Antibody replacements at the surface of a cupin protein

How can an antibody cover oily side chains without stranding the charged groups beside them away from water? That is the problem at this site on an (S)-ureidoglycine aminohydrolase cupin domain-containing protein from Alphaproteobacteria, where strands bearing hydrophobic residues adjoin loops rich in acids.

Target sequence: MIAFPDIISSSIAAEDWEPFEVGEVHMLRDDGDGKLSAGFWRATPEQAQGSTKVPCHQNEIVYIIHGHLTVETSGGEIHELKAGSCASFLKGSVNTWTVNEPTLEFFVYS

Starting antibody Fv: VH: EVQLQQSGAELVKPGASVKLSCTASGFFLFLFSVHWVKQRPEQGLEWIGRIAQFNDDTKYDPKFQGKATITADTSSNTAYLQLSSLTSEDTAVYYCARGMTFKYWGQGTTLTVSS VL: DIVLTQSQKFMSTSVGDRVSVTCKASQNVGKYFAWYQQKPGQSPKALIYSATKRYSGVPDRFTGSGSGTDFTLTISNVQSEDLAEYFCQQSYSPPHTFGGGTKLEIK

Predicted complex (target, then binder):
């Protein structure tokens, strides 16, 4: 039996980041059942190398701590996300992400 | 705690196919890539490929194109390695590992191809 | 493919010694480089990532150094439990190739 902590905390000052497919992640919680995964993601434009098509396999909410992302929906809608922006992504959508400047976000999948 | 649990040892005949599994616990397979590595005693470690569900991307070493097929099933939190047209050269231990830095490794699955 | 060469296949040392395992890449891989330990009968264990960074729980006697093409794993104050094979790996570009391994024996 694997017991997960009832409470876990972290901050943007955390030092244990690990490479991701684009940029790096610092996980807060990921219990493996797909019901809740959350953490911080950071990337620079150089790491993203232009735009990236990202299918959304889970509902996601993000909060942009600093930086600037452009998200284009498959239907051509453009969303500019800067510091203080929140966005909600529904499972099944496919969006194109562009990292315009060094960006740090908090994300939640559910 | 992050764990990768691999399926049990396989003894198969040449020409057959086999499908090995790697079940994740302590993380959701969608976020982190799963890599497959082949190990033979005198050949060391060979990277086969990886699946990244996050961006629907699968990559292979060209040497394993046509031999290996990597898939994943997020509902069971399991990644798979299928090996086709088995020969004695496919006899090895096969590992799965998580993430771009291979921080976590499965326990390995021994595959023996014998006539 | 980026070839990683570990020129010493076998090394022998004694408890308390300092030993260095080297690995050379056929092209510049920056700091996209890792070291793994594999004890007999076990799966590989990650020691070092990004050329110099130790994973949590790895003893500080393991030190990674280098960048570009020449990399070194140094084990200071060698312990009997350090009997293992050590592999380098590049993660700069697919395929993410491994070195041939260096078996460390403890006298």

Every structure and binding outcome here is computed from modeled complexes, not measured. Numbering runs sequentially along each chain. Binder residues are marked VH or VL, and unmarked residues belong to the target. Each trial makes one replacement in the incumbent, the best design so far.

1. What does F to Y at position 32 of VH, in CDR-H1, do? Result: It scores far below the incumbent. VH F32 rests against the target's E18, V25 and M27, whereas the tyrosine variant cannot be placed reliably. The added hydroxyl may be costly beside this partly oily patch.

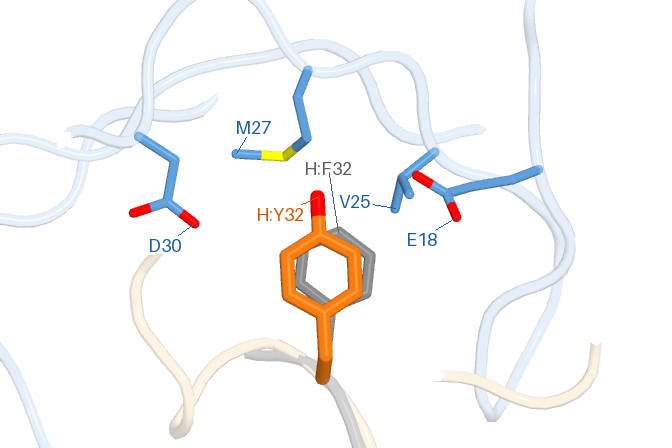
F to Y at VH position 32, laid onto the earlier design's pose, with the old side chain gray, the new one orange and target E18, V25, M27 and D30 blue. Here and below, any dashes link polar atoms that lie close in one sampled model; the text counts only contacts that most of the models share.

2. How does S to G at position 33 of VH, in CDR-H1, fare? Result: It scores about level, and the incumbent stays. The serine's hydrogen bond to E21 goes, as does the contact of VH F30 with Y109. New packing, by VH F32 on F20 and VL Y49 on W17 and P19, may compensate.

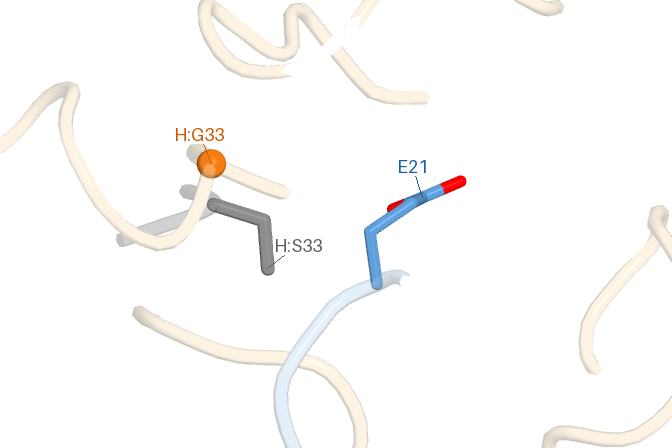
S to G at VH position 33, with target E21.

3. What follows from L to M at position 31 of VH, in CDR-H1? Result: The calculation disfavors it. Leucine lies against M27 and Y109, while the methionine variant has no dependable modeled position. A branched, less flexible side chain may fit this hydrophobic surface better.

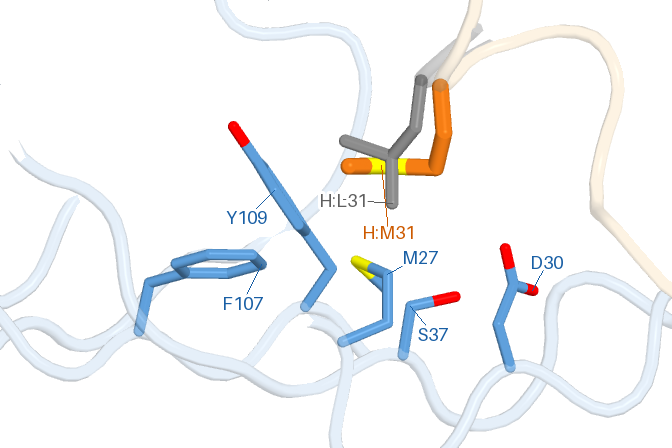
L to M at VH position 31, with target M27, D30, S37, F107 and Y109.

4. What about P to T at position 94 of VL, in CDR-L3? Result: The predicted effect is neutral, so proline stays. Neither residue holds a steady contact with the target. Elsewhere VH M100 meets E21 and VL Y49 meets P19, without evident benefit.

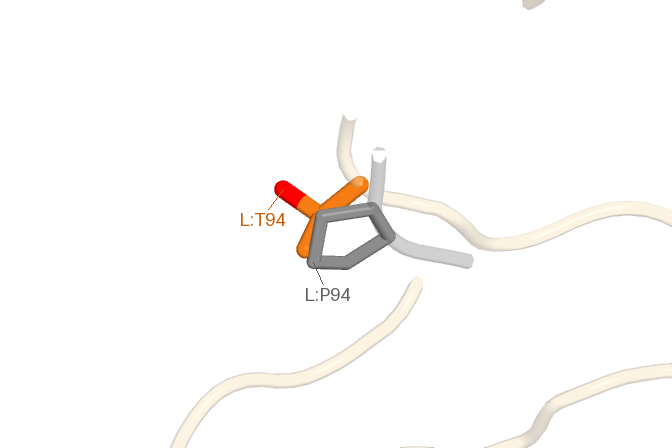
P to T at VL position 94, with no target residue near enough to draw.

5. How does R to S at position 50 of VH, in CDR-H2, compare? Result: It scores below the incumbent. Arginine forms a salt bridge with E21, which a short, neutral serine cannot reproduce. Losing that charge pair is a likely cause, though the variant's placement is uncertain.

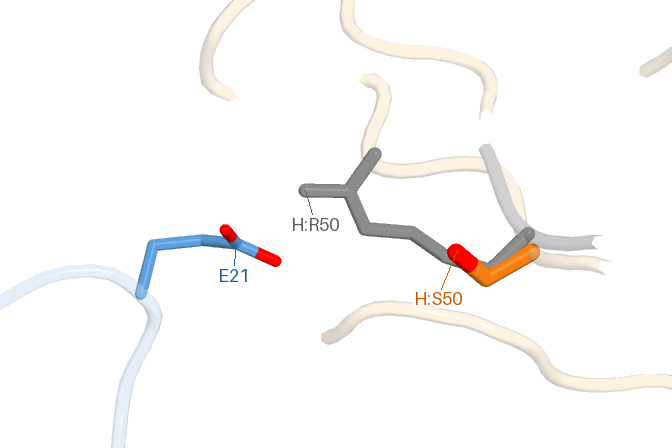
R to S at VH position 50, with target E21.

6. What does F to W at position 30 of VH, in CDR-H1, do? Result: The calculation favors it, and it becomes the incumbent. Tryptophan keeps the contacts with H57 and Y109 and adds Q58, suggesting that the larger ring covers this surface more fully. Other residues adjust too: VH F28 reaches S37, VH L31 reaches F20, and VH R98 forms a salt bridge with D30. Meanwhile VH F28 loses its backbone hydrogen bond to D30, and VH F32 leaves E18 and V25.

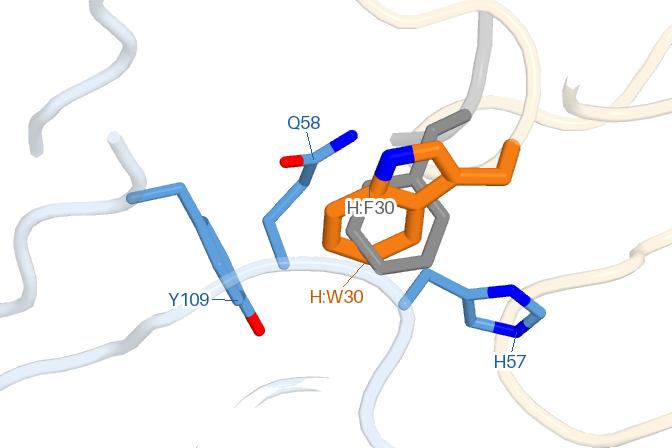
F to W at VH position 30, with target H57, Q58 and Y109.

7. What comes of Q to L at position 53 of VH, in CDR-H2? Result: The predicted effect is negative. The backbone hydrogen bond to H57 survives, while E18 trades a hydrogen bond from VH T101 for a salt bridge with VH R98. These contacts do not clearly explain the decline.

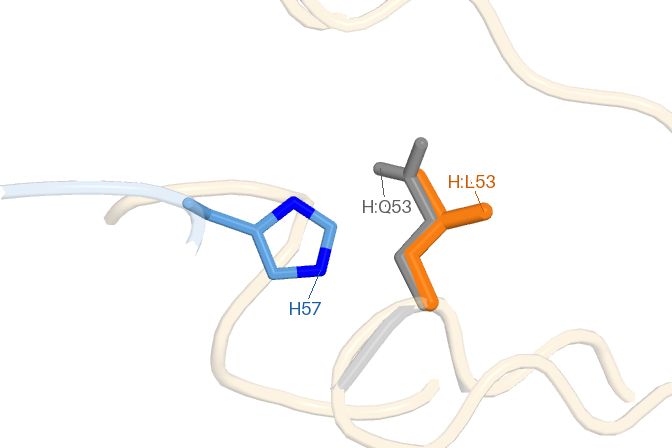
Q to L at VH position 53, with target H57.

8. How does F to Y at position 32 of VH fare with VH W30 present? Result: It scores below the incumbent. Phenylalanine touches M27, whereas tyrosine lies against D30 and hydrogen bonds to it. VH T101 also loses its bond to E18. The new polar contact apparently fails to repay the lost hydrophobic packing.

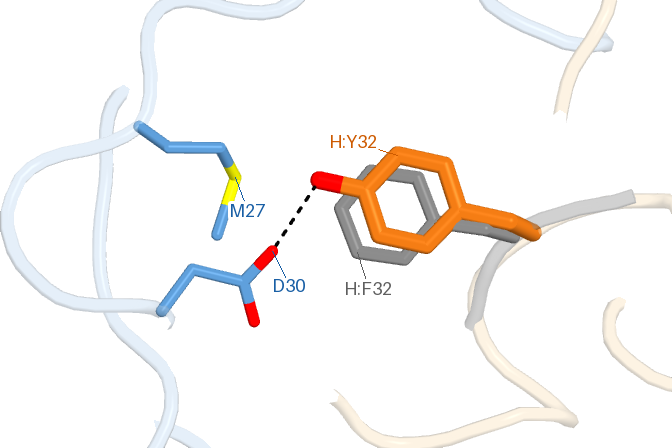
F to Y at VH position 32, with target M27 and D30.

9. What about N to I at position 55 of VH, in CDR-H2? Result: The calculation is indifferent, and asparagine stays. Asparagine only grazes E21, V22, T52, K53 and P55. Isoleucine settles against E21 and T52, but the firmer contact brings no clear advantage here.

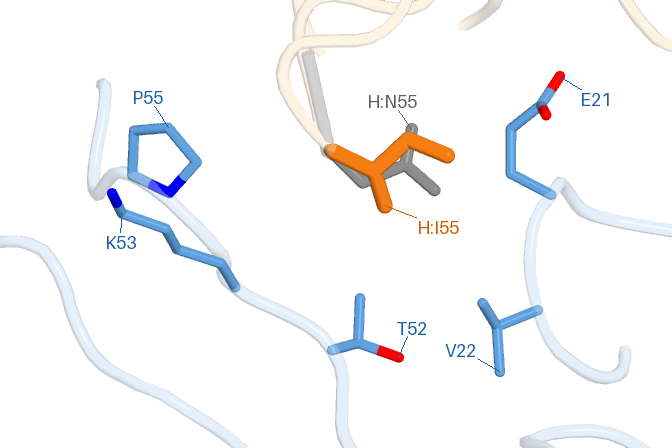
N to I at VH position 55, with target E21, V22, T52, K53 and P55.

10. What follows from F to V at position 28 of VH, in CDR-H1? Result: It scores about even and is not kept. The ring's contacts with K35, S37, Q58 and Y109 give way to packing on G32 and a backbone hydrogen bond to D30. Among other shifts, VH W30 hydrogen bonds to Q58, VH L31 moves from Y109 to M27, and VH R98 switches from D30 to E18. This rearrangement may offset the missing ring.

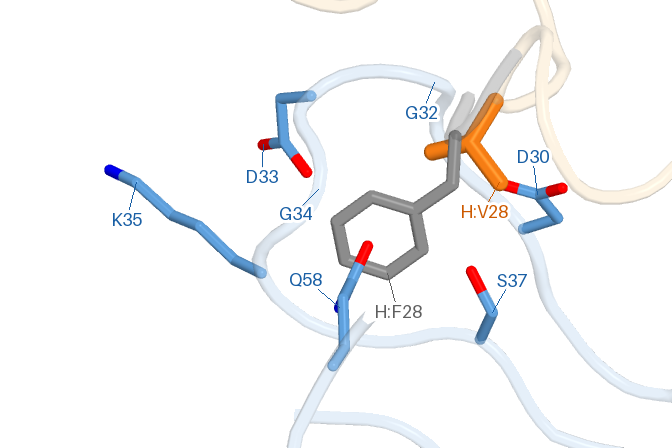
F to V at VH position 28, with target D30, G32, K35, S37 and Q58 among the residues drawn.

11. How does F to W at position 54 of VH, in CDR-H2, compare? Result: The prediction is essentially unchanged, and the incumbent stands. Tryptophan retains F20 and V54 and also reaches E21, V22 and T52, while VH T101 loses its bond to E18. Touching more residues does not necessarily improve a design.

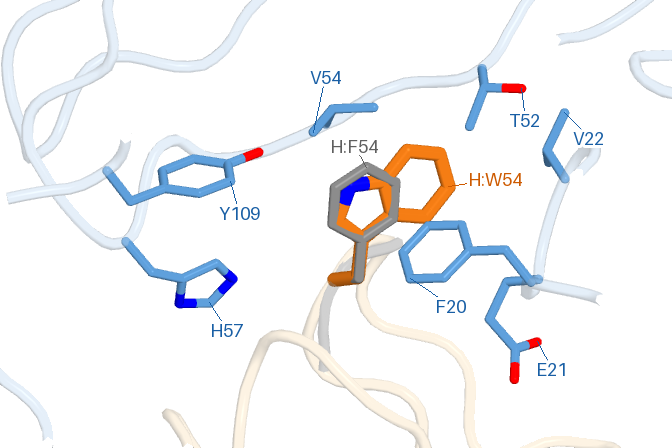
F to W at VH position 54, with target F20, E21, V22, T52, V54, H57 and Y109.

12. What does F to D at position 32 of VH do? Result: It is disfavored by the calculation. Aspartate touches F20 instead of M27. VH S33 gains packing on E21, but VH L31 loses F20 and VH T101 loses its bond to E18. A carboxylate probably suits neither the oily residues nor the acids nearby.

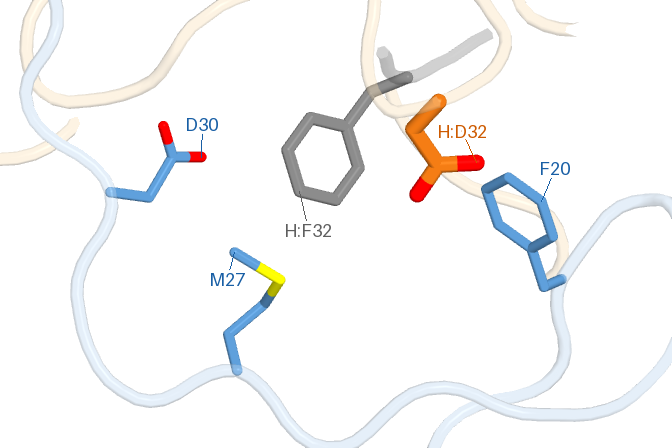
F to D at VH position 32, with target F20, M27 and D30.

13. What comes of F to S at position 32 of VH? Result: The predicted effect is negative. Serine gives up M27 and merely brushes F20, with the same losses at VH L31 and VH T101. Since an uncharged residue also falls short, the position seems to need nonpolar bulk.

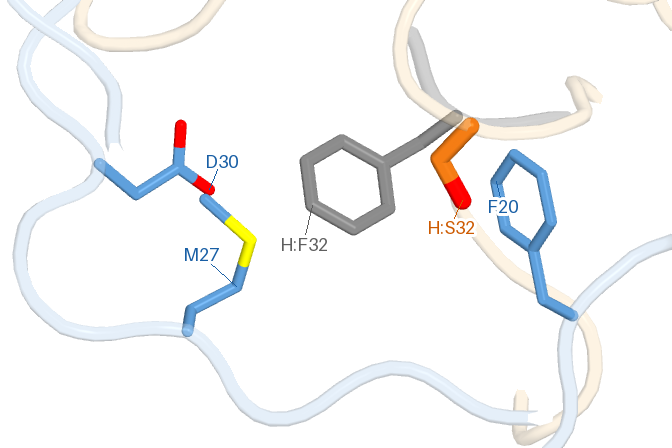
F to S at VH position 32, with target F20, M27 and D30.

14. How does F to Y at position 54 of VH fare? Result: It scores below the incumbent. Both rings lie against F20 and V54, so the contacts offer no explanation. Because the larger tryptophan is tolerated, the cost of taking a hydroxyl out of water is a likelier cause than size alone.

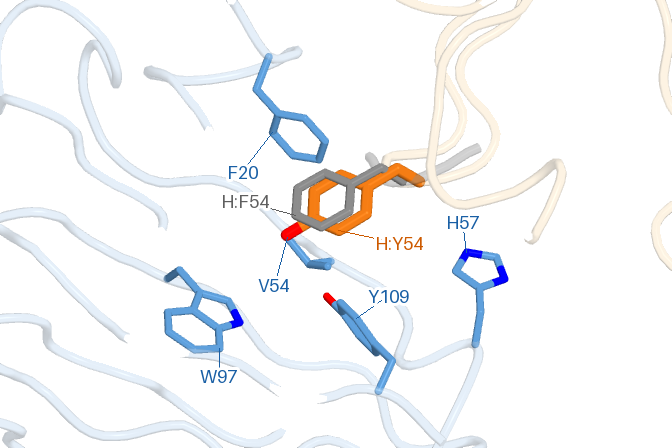
F to Y at VH position 54, with target F20, V54, H57, W97 and Y109.

15. What about F to Y at position 28 of VH? Result: The calculation disfavors it. Tyrosine keeps S37 and Q58, touches G34 and hydrogen bonds to its backbone, but loses K35 and Y109. Valine gives up those two without penalty, so the difficulty may lie in accommodating the hydroxyl-bearing ring.

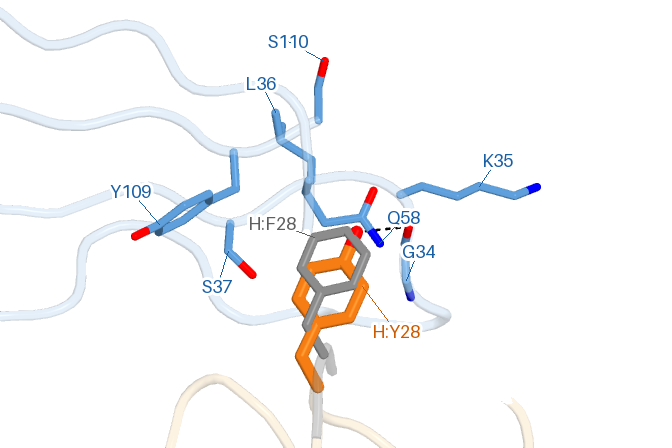
F to Y at VH position 28, with target G34, K35, L36, S37, Q58, Y109 and S110.

16. What follows from G to T at position 26 of VH, in CDR-H1? Result: The predicted effect is positive, and the replacement is kept. Glycine only skims the target loop from D30 to D33, while threonine forms a backbone-to-backbone hydrogen bond with G34. VH F28 adds L36, and the framework residue VH T74 touches and hydrogen bonds to H57. Since the G34 bond uses no side-chain atoms, threonine may act by restricting the shape of CDR-H1.

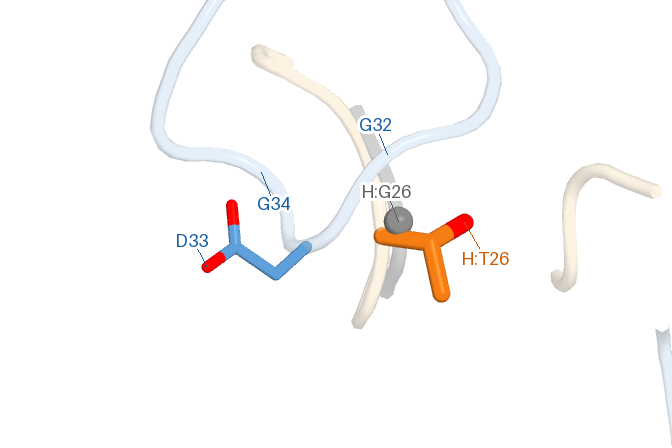
G to T at VH position 26, with target G32, D33 and G34.

17. How does N to I at position 55 of VH fare with VH T26 present? Result: It scores above the incumbent and takes its place. Asparagine's faint contacts with V22, T52 and K53 become packing against T52. Unlike in trial 9, isoleucine does not lie against charged E21, which might explain the difference, though the contacts cannot settle it.

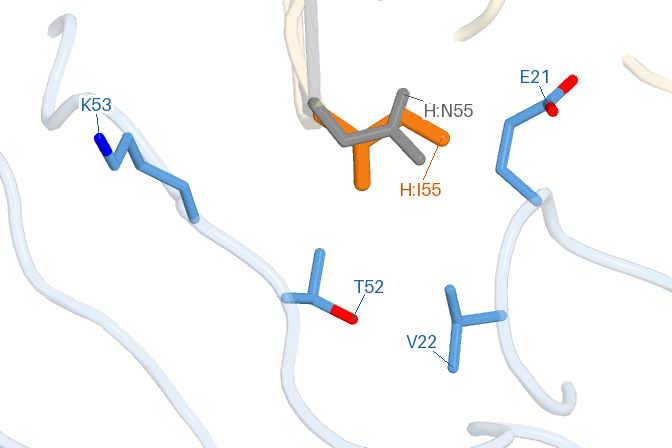
N to I at VH position 55, with target E21, V22, T52 and K53.

The best design overall carries three VH replacements: G to T at position 26, F to W at position 30 and N to I at position 55. It scores far above the start, and its interface is modeled with confidence.

Final sequence: VH: EVQLQQSGAELVKPGASVKLSCTASTFFLWLFSVHWVKQRPEQGLEWIGRIAQFIDDTKYDPKFQGKATITADTSSNTAYLQLSSLTSEDTAVYYCARGMTFKYWGQGTTLTVSS VL: DIVLTQSQKFMSTSVGDRVSVTCKASQNVGKYFAWYQQKPGQSPKALIYSATKRYSGVPDRFTGSGSGTDFTLTISNVQSEDLAEYFCQQSYSPPHTFGGGTKLEIK

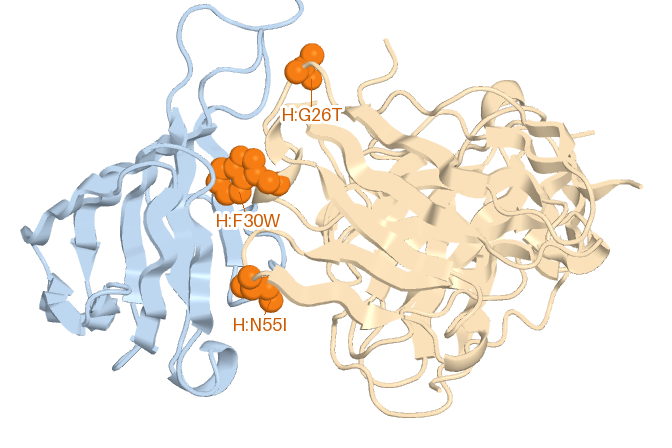
The whole final complex, with the target pale blue, the binder pale orange and side chains that differ from the start as orange spheres.

What does this target want from a binder? The predictions favor an interface carried mainly by VH, with a hydrophobic CDR-H1. VH F28, VH W30 and VH L31 gather around Y109, while VH F32 covers F20 and M27. Valine is tolerated at VH position 28. Threonine is preferred to glycine at VH position 26, although its G34 bond is not among the final design's steady contacts.

In CDR-H2, the predictions favor arginine at VH position 50 to pair with E21, glutamine over leucine at 53, and phenylalanine or tryptophan at 54 against F20 and V54. Isoleucine at 55 meets T52, with a benefit seen only alongside VH T26. In CDR-H3, VH R98 and VH K103 pair with D30 and E18, though neither is tested by replacement.

The predictions argue against tyrosine at VH positions 28, 32 and 54, small polar or acidic residues at 32, methionine at 31 and serine at 50. They favor nonpolar side chains on the oily patches, with positive charges facing the neighboring acids.